Student: The target is a winged helix-turn-helix domain-containing protein from the Bacillus cereus group, possibly just one domain of it: RELHVDSDAYKVYVNKVEVPLTTKEFEILQLLLQNEKKVLTRENILEKIWGYEYAGDTRMIDTHMKNIRKKLDIPYIKTVKGIGYKIDE

The starting nanobody, numbered sequentially along its chain, is: QVQLVESGGGLVQAGGSLRLSCAASGSDSVIEIMGWYRQAPGKQRELVAAIDSAGYTLYADSVKGRFTLSRDNAKNTVYLQMNSLKPEDTAVYYCNVEDYGEYWGQGTQVTVSS

Structure prediction before any mutation:
Amino acid sequence: RELHVDSDAYKVYVNKVEVPLTTKEFEILQLLLQNEKKVLTRENILEKIWGYEYAGDTRMIDTHMKNIRKKLDIPYIKTVKGIGYKIDE
Amino acid sequence: QVQLVESGGGLVQAGGSLRLSCAASGSDSVIEIMGWYRQAPGKQRELVAAIDSAGYTLYADSVKGRFTLSRDNAKNTVYLQMNSLKPEDTAVYYCNVEDYGEYWGQGTQVTVSS
Repeated sequence: RELHVDSDAYKVYVNKVEVPLTTKEFEILQLLLQNEKKVLTRENILEKIWGYEYAGDTRMIDTHMKNIRKKLDIPYIKTVKGIGYKIDE
Repeated sequence: QVQLVESGGGLVQAGGSLRLSCAASGSDSVIEIMGWYRQAPGKQRELVAAIDSAGYTLYADSVKGRFTLSRDNAKNTVYLQMNSLKPEDTAVYYCNVEDYGEYWGQGTQVTVSS
């Protein structure tokens, strides 16, 4: 598997090459990995990453996911249309 | 490398208004996410509001309805209009941008007197 996450160092590697993620990008990726095969809604991700004390357009999550996908260029992050995101496989 | 220039902080009476600005330079493209955090003494830094390049916003519940975040993509500049200010809004406000990397301003003091 080409994706390696060092949670202690807040570092991610694809094919042994470090990919720099922002803090929010890393936390979202880690959340998805901790819930592999489970669909996390945009609302779930927003609440887990920013907390319950925030309101706004959950499509902000889509912007973060676009950036994560572009940086990692891996096939494991799946969109579940109308619901949210998961890591599968 | 992105550089941030913040302005607009100061001292204001409760119920008053301030407008913060943050201009980002050093990027050839529109910055994906811009926003403001604040930190009061003895407290952790918290997100106040964020806005993406499409204009979608996220606000702390404590400021929603009083603060309005907007941006000018051509100038890579974000504005925070703060109305109906309360003493609990007193904090250092930090501009934050997320492009390929993450960048922070130096901070600007906002003080709201009762």

Tutor: All structures and binding outcomes here are computed by a model, not measured.

Student: What happens with phenylalanine in place of Tyr100 and alanine in place of Gly101, in the binder's CDR3?

Tutor: Predicted affinity is about the same, so the starting design remains the baseline. Like tyrosine, Phe100 rests against target Pro20 and Lys71 and hydrogen-bonds to Lys71 through its backbone. Position 101 only grazes target Thr22 either way.

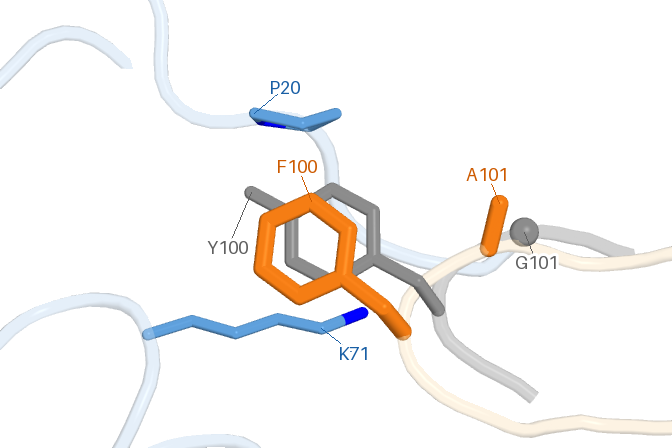
Phe100 and Ala101 near target Pro20 and Lys71, with old side chains gray, new ones orange and target residues blue. In every panel, a dashed line is a polar contact in that particular model; a bond that most other predictions lack is treated as absent in the text.

Student: And aspartate in place of Glu102, also in CDR3?

Tutor: The calculation rates it about level, and it is not kept. The shorter acid still lies against target Thr22 and adds hydrogen bonding to Thr23, including its backbone, while binder Glu98 gains a hydrogen bond to target His64. Extra bonds need not improve a prediction.

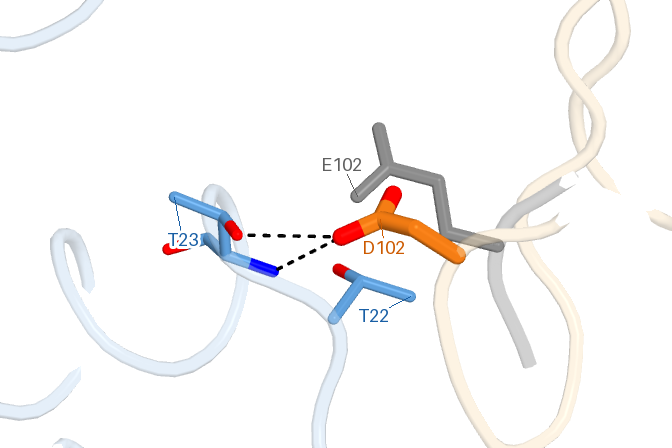
Asp102 with target Thr22 and Thr23.

Student: What about threonine in place of Glu32 in CDR1, with isoleucine in place of Asp52 and glutamine in place of Tyr56 in CDR2?

Tutor: This variant is a far poorer predicted binder, with no reliable placement on the target. In the baseline, Glu32 forms a salt bridge with target Lys66, Asp52 touches target Met60 and hydrogen-bonds to Thr63, and Tyr56 lies along target Asp57 and Arg59, hydrogen-bonding to the latter. Threonine lacks the charge and isoleucine the polar atoms, but the mutations cannot be judged separately.

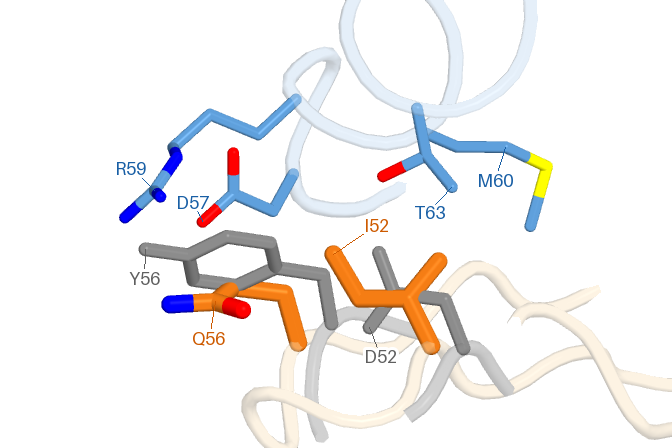
Ile52 and Gln56 with target Asp57, Arg59, Met60 and Thr63.

Student: Suppose we have phenylalanine in place of Asp52 and histidine in place of Glu102?

Tutor: Predicted affinity is lower, and the binding geometry is uncertain. A phenyl ring cannot reproduce aspartate's hydrogen bond to target Thr63 and may crowd that helix, although the histidine could also contribute.

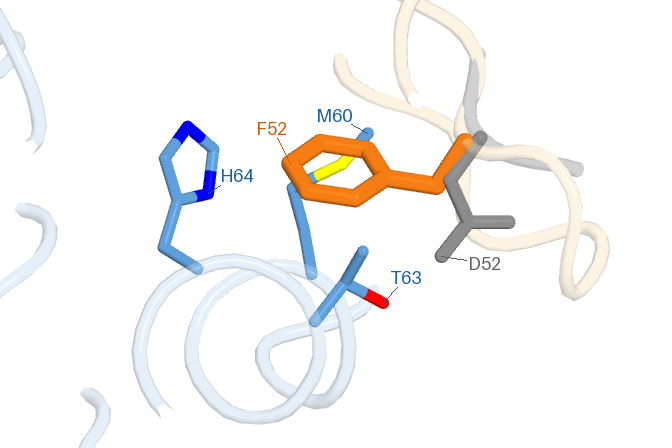
Phe52 with target Met60, Thr63 and His64, the variant overlaid on the baseline's pose.

Student: How about proline in place of both Asp52 and Gly101?

Tutor: The pair is strongly disfavored by the calculation, which finds no convincing complex. Proline restricts the backbone and has no polar side chain for target Thr63, so distorted loops or the missing bond could be responsible.

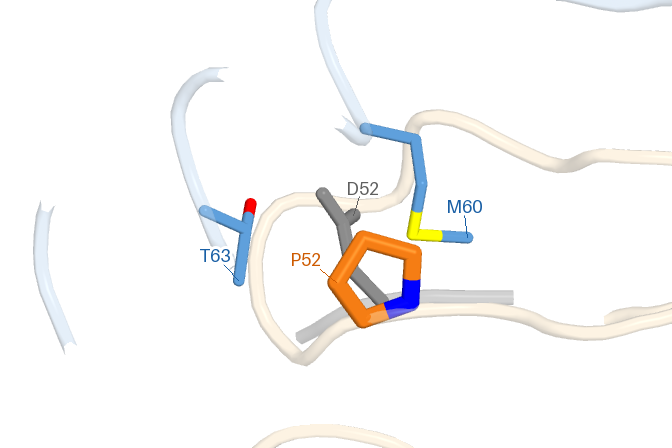
Pro52 with target Met60 and Thr63.

Student: What of valine in place of Leu58, in CDR2, with asparagine in place of Glu102?

Tutor: Predicted affinity barely moves, and the baseline stands. Leu58 sits in a hydrophobic patch formed by target Leu46, Trp50, Tyr54 and Ala55. The shorter valine retains Trp50 and Tyr54, trading the others for Gly56 and Met60. Asn102 only brushes target Thr23. Binder Tyr56 gains contact with target Met60, while binder Ile33 leaves Met60 and Thr63. Binder Glu32's salt bridge disappears too, suggesting it is not essential.

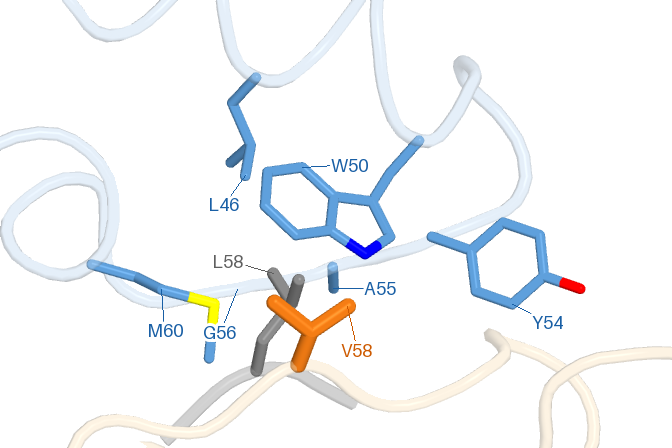
Val58 with target Leu46, Trp50, Tyr54, Ala55, Gly56 and Met60.

Student: And valine in place of Leu58 alongside aspartate in place of Ser53 and serine in place of Thr57?

Tutor: That is a poorer predicted binder. Position 53 has no lasting target contact before or after, and Ser57 preserves the backbone hydrogen bond with target Asp57. Val58 now reaches only target Tyr54 and Met60. The thinner packing may matter, but valine was tolerated before, so its companions may be involved.

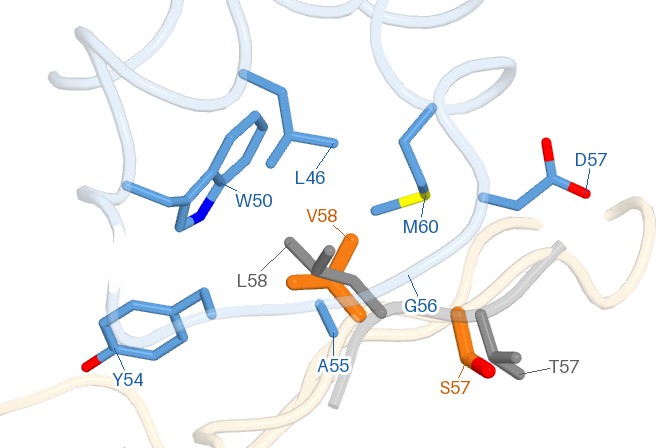
Val58 and Ser57 with target Leu46, Trp50, Tyr54, Ala55, Gly56, Asp57 and Met60.

Student: What does isoleucine in place of Leu58 do alone?

Tutor: It leaves predicted affinity essentially unchanged, so leucine stays. Isoleucine still meets target Leu46, Trp50 and Tyr54, exchanging Ala55 for Met60. The patch seems to accept either branching pattern.

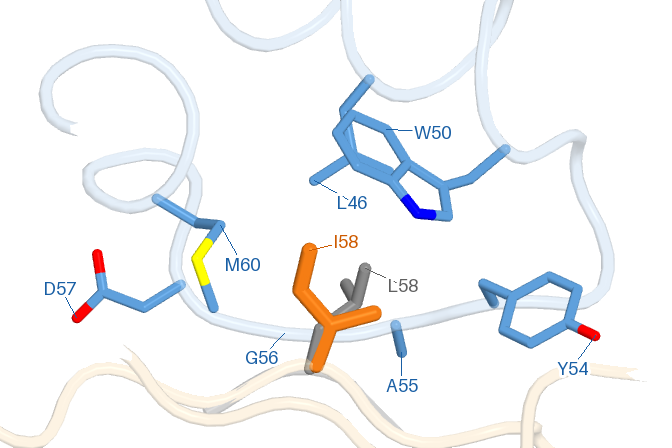
Ile58 with target Leu46, Trp50, Tyr54, Ala55, Gly56, Asp57 and Met60.

Student: And tyrosine in place of Leu58?

Tutor: Predicted affinity is much lower, with no trustworthy pose. Here a single mutation is responsible. The long, rigid ring and its hydroxyl probably do not fit where leucine nestles against target Leu46 and Trp50.

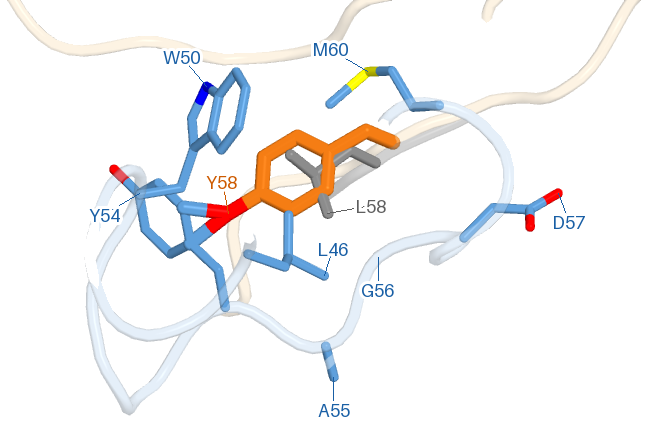
Tyr58 with target Leu46, Trp50, Tyr54, Ala55, Gly56, Asp57 and Met60.

Student: What about arginine in place of Tyr56 with aspartate in place of Leu58?

Tutor: The calculation strongly disfavors this variant and cannot place it with confidence. Putting a charge into leucine's hydrophobic patch is likely costly, since aspartate would shed water without good replacement partners. The arginine's own effect cannot be read from this pair.

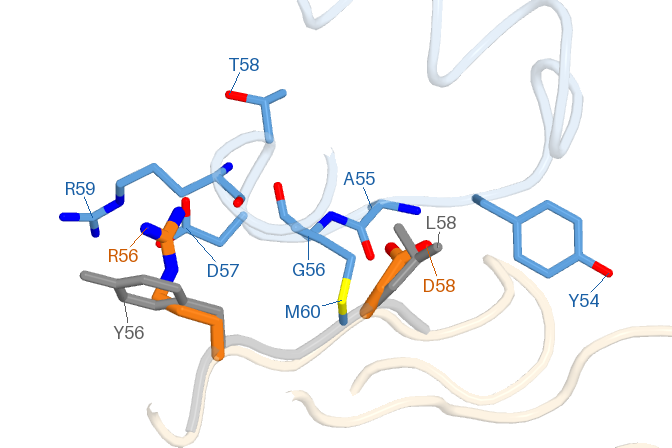
Asp58 and Arg56 with target residues Tyr54 through Met60, the variant overlaid on the baseline's pose.

Student: How about asparagine in place of Glu32, tryptophan in place of Asp52 and phenylalanine in place of Tyr56?

Tutor: It is a much poorer predicted binder, again without a dependable structure. The mutations remove the charge facing target Lys66, put a bulky ring beside target Thr63 and delete the hydroxyl near target Arg59. Any of these could contribute.

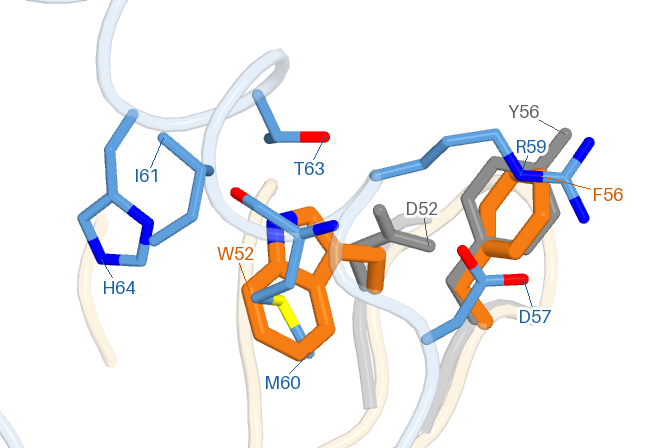
Trp52 and Phe56 with target Asp57, Arg59, Met60, Ile61, Thr63 and His64, the variant overlaid on the baseline's pose.

Student: What does phenylalanine in place of Tyr100 do by itself?

Tutor: The calculation is indifferent, and the baseline holds. Packing against target Pro20 and Lys71 persists, as does the backbone hydrogen bond, so the hydroxyl appears dispensable.

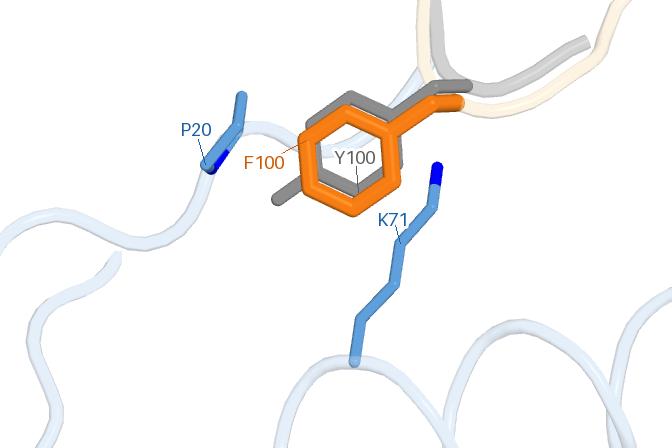
Phe100 with target Pro20 and Lys71.

Student: And arginine in place of Tyr56 by itself?

Tutor: This is a better predicted binder and becomes the baseline. Arginine still lies along target Asp57 and Arg59, but hydrogen-bonds to Thr63 instead of Arg59, while binder Ile33 loses contact with target Met60. Its reach and the nearby negative Asp57 may outweigh repulsion from Arg59. This also points to aspartate at binder position 58 as the likely problem in the earlier pair.

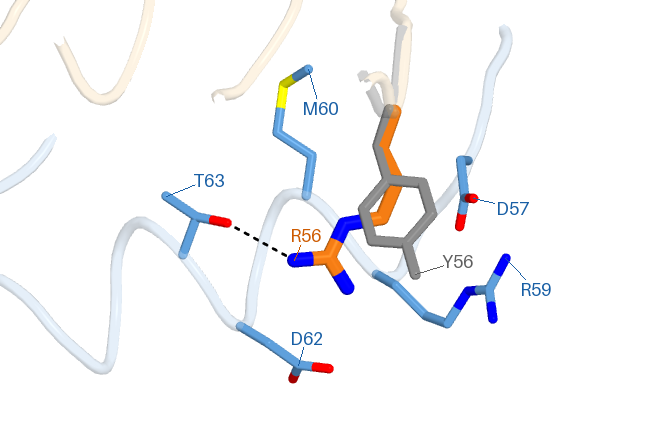
Arg56 with target Asp57, Arg59, Met60, Asp62 and Thr63.

Student: From there, what about tyrosine in place of Asp52 and threonine in place of Gly101?

Tutor: Predicted affinity is lower, and the nanobody docks differently. Position 52 leaves target Met60 and Thr63 and instead hydrogen-bonds to the backbone of Leu21, while Thr101 skims target Thr63. Possibly the ring cannot fit the original arrangement, though neither mutation is isolated.

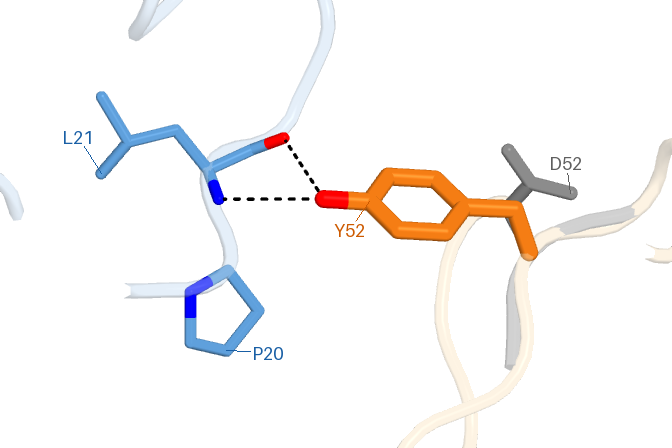
Tyr52 with target Pro20 and Leu21, the old binder overlaid on the new pose.

Student: What happens with glutamate in place of Ile33, aspartate in place of Arg56 and glutamine in place of Tyr100?

Tutor: The variant is heavily disfavored by the calculation, and no credible pose emerges. Ile33, in CDR1, normally packs against target Thr63 and His64, where a charge may be hard to bury. Asp56 could repel target Asp57, and Gln100 offers target Pro20 less hydrophobic surface. Their shares of the loss are unknown.

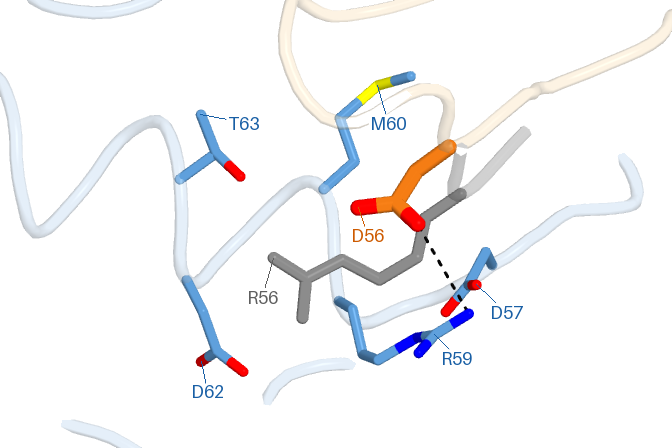
Asp56 with target Asp57, Arg59, Met60, Asp62 and Thr63.

Student: And asparagine in place of Thr57 with lysine in place of Tyr59, both in CDR2?

Tutor: Predicted affinity is higher, and both mutations join the baseline. As before, binder position 57 pairs backbone to backbone with target Asp57, and binder position 59 with target Ala55. These unchanged contacts do not explain the gain, and neither mutation can be credited alone.

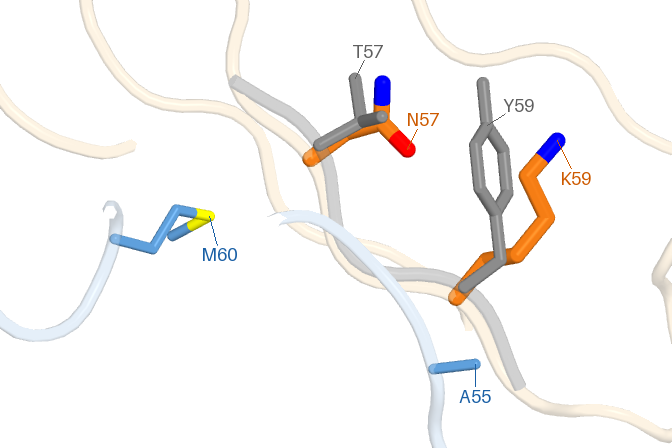
Asn57 and Lys59 with target Ala55 and Met60.

Student: What about valine in place of Tyr100, threonine in place of Gly101 and aspartate in place of Glu102?

Tutor: The combination is favored by the calculation and carried forward. Val100 gives up packing against target Lys71 but keeps the backbone bond to it and the contact with Pro20. Thr101 now also rests on Pro20, whereas glycine only grazed target Thr22. Asp102 retains the contacts that glutamate makes in this baseline with target Thr22 and Thr23. Binder Glu98 gains a hydrogen bond to target His64, and binder Asp99 a backbone bond to target Lys71. CDR3 may sit more snugly as a whole, but no single mutation earns the credit.

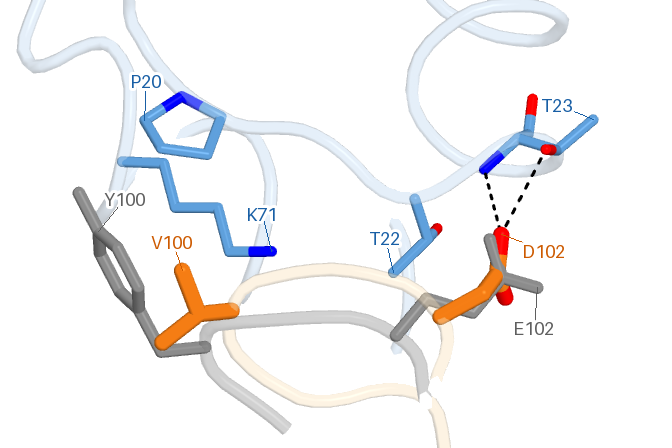
Val100 and Asp102 with target Pro20, Thr22, Thr23 and Lys71.

Student: Which design comes out best overall?

Tutor: That one, a far better predicted binder than the start, with a confidently modelled interface. It carries Arg56, Asn57, Lys59, Val100, Thr101 and Asp102: QVQLVESGGGLVQAGGSLRLSCAASGSDSVIEIMGWYRQAPGKQRELVAAIDSAGRNLKADSVKGRFTLSRDNAKNTVYLQMNSLKPEDTAVYYCNVEDVTDYWGQGTQVTVSS

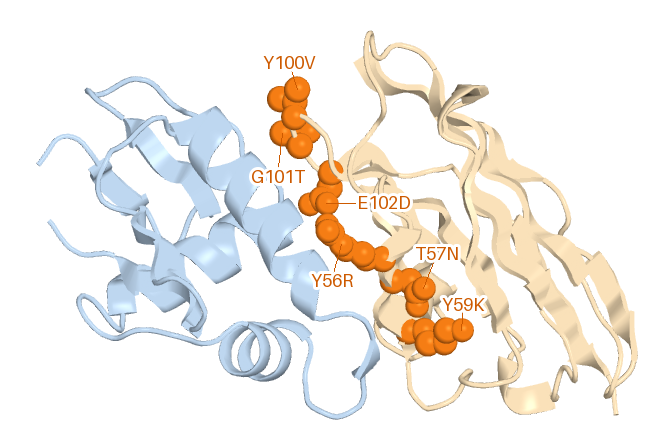
The final complex, with the target pale blue, the binder pale orange and side chains that differ from the start as orange spheres.

Student: So what does this target want from a binder?

Tutor: The predictions favor a medium-sized aliphatic residue, leucine or isoleucine, at binder position 58 against target Leu46, Trp50 and Met60. Tyrosine there is strongly disfavored, and a charge probably is too. Around it, binder positions 47, 57, 59 and 61 make backbone hydrogen bonds along target Glu53 to Asp57.

At binder position 56 they favor arginine over tyrosine, beside target Asp57, although its hydrogen bond to Thr63 is absent from the final model. They support keeping the small, polar Asp52 against target Thr63, since every variant with a ring or nonpolar residue there fares worse, albeit always alongside other mutations. Binder Ile33 and Glu32 are reasonable to retain, on weaker evidence.

CDR3 looks more adaptable. The calculation favors Val100 and Thr101 against target Pro20 together with Asp102 at target Thr22 and Thr23, and backbone bonding to target Lys71. Proline there is suspect, though seen only alongside proline at binder position 52.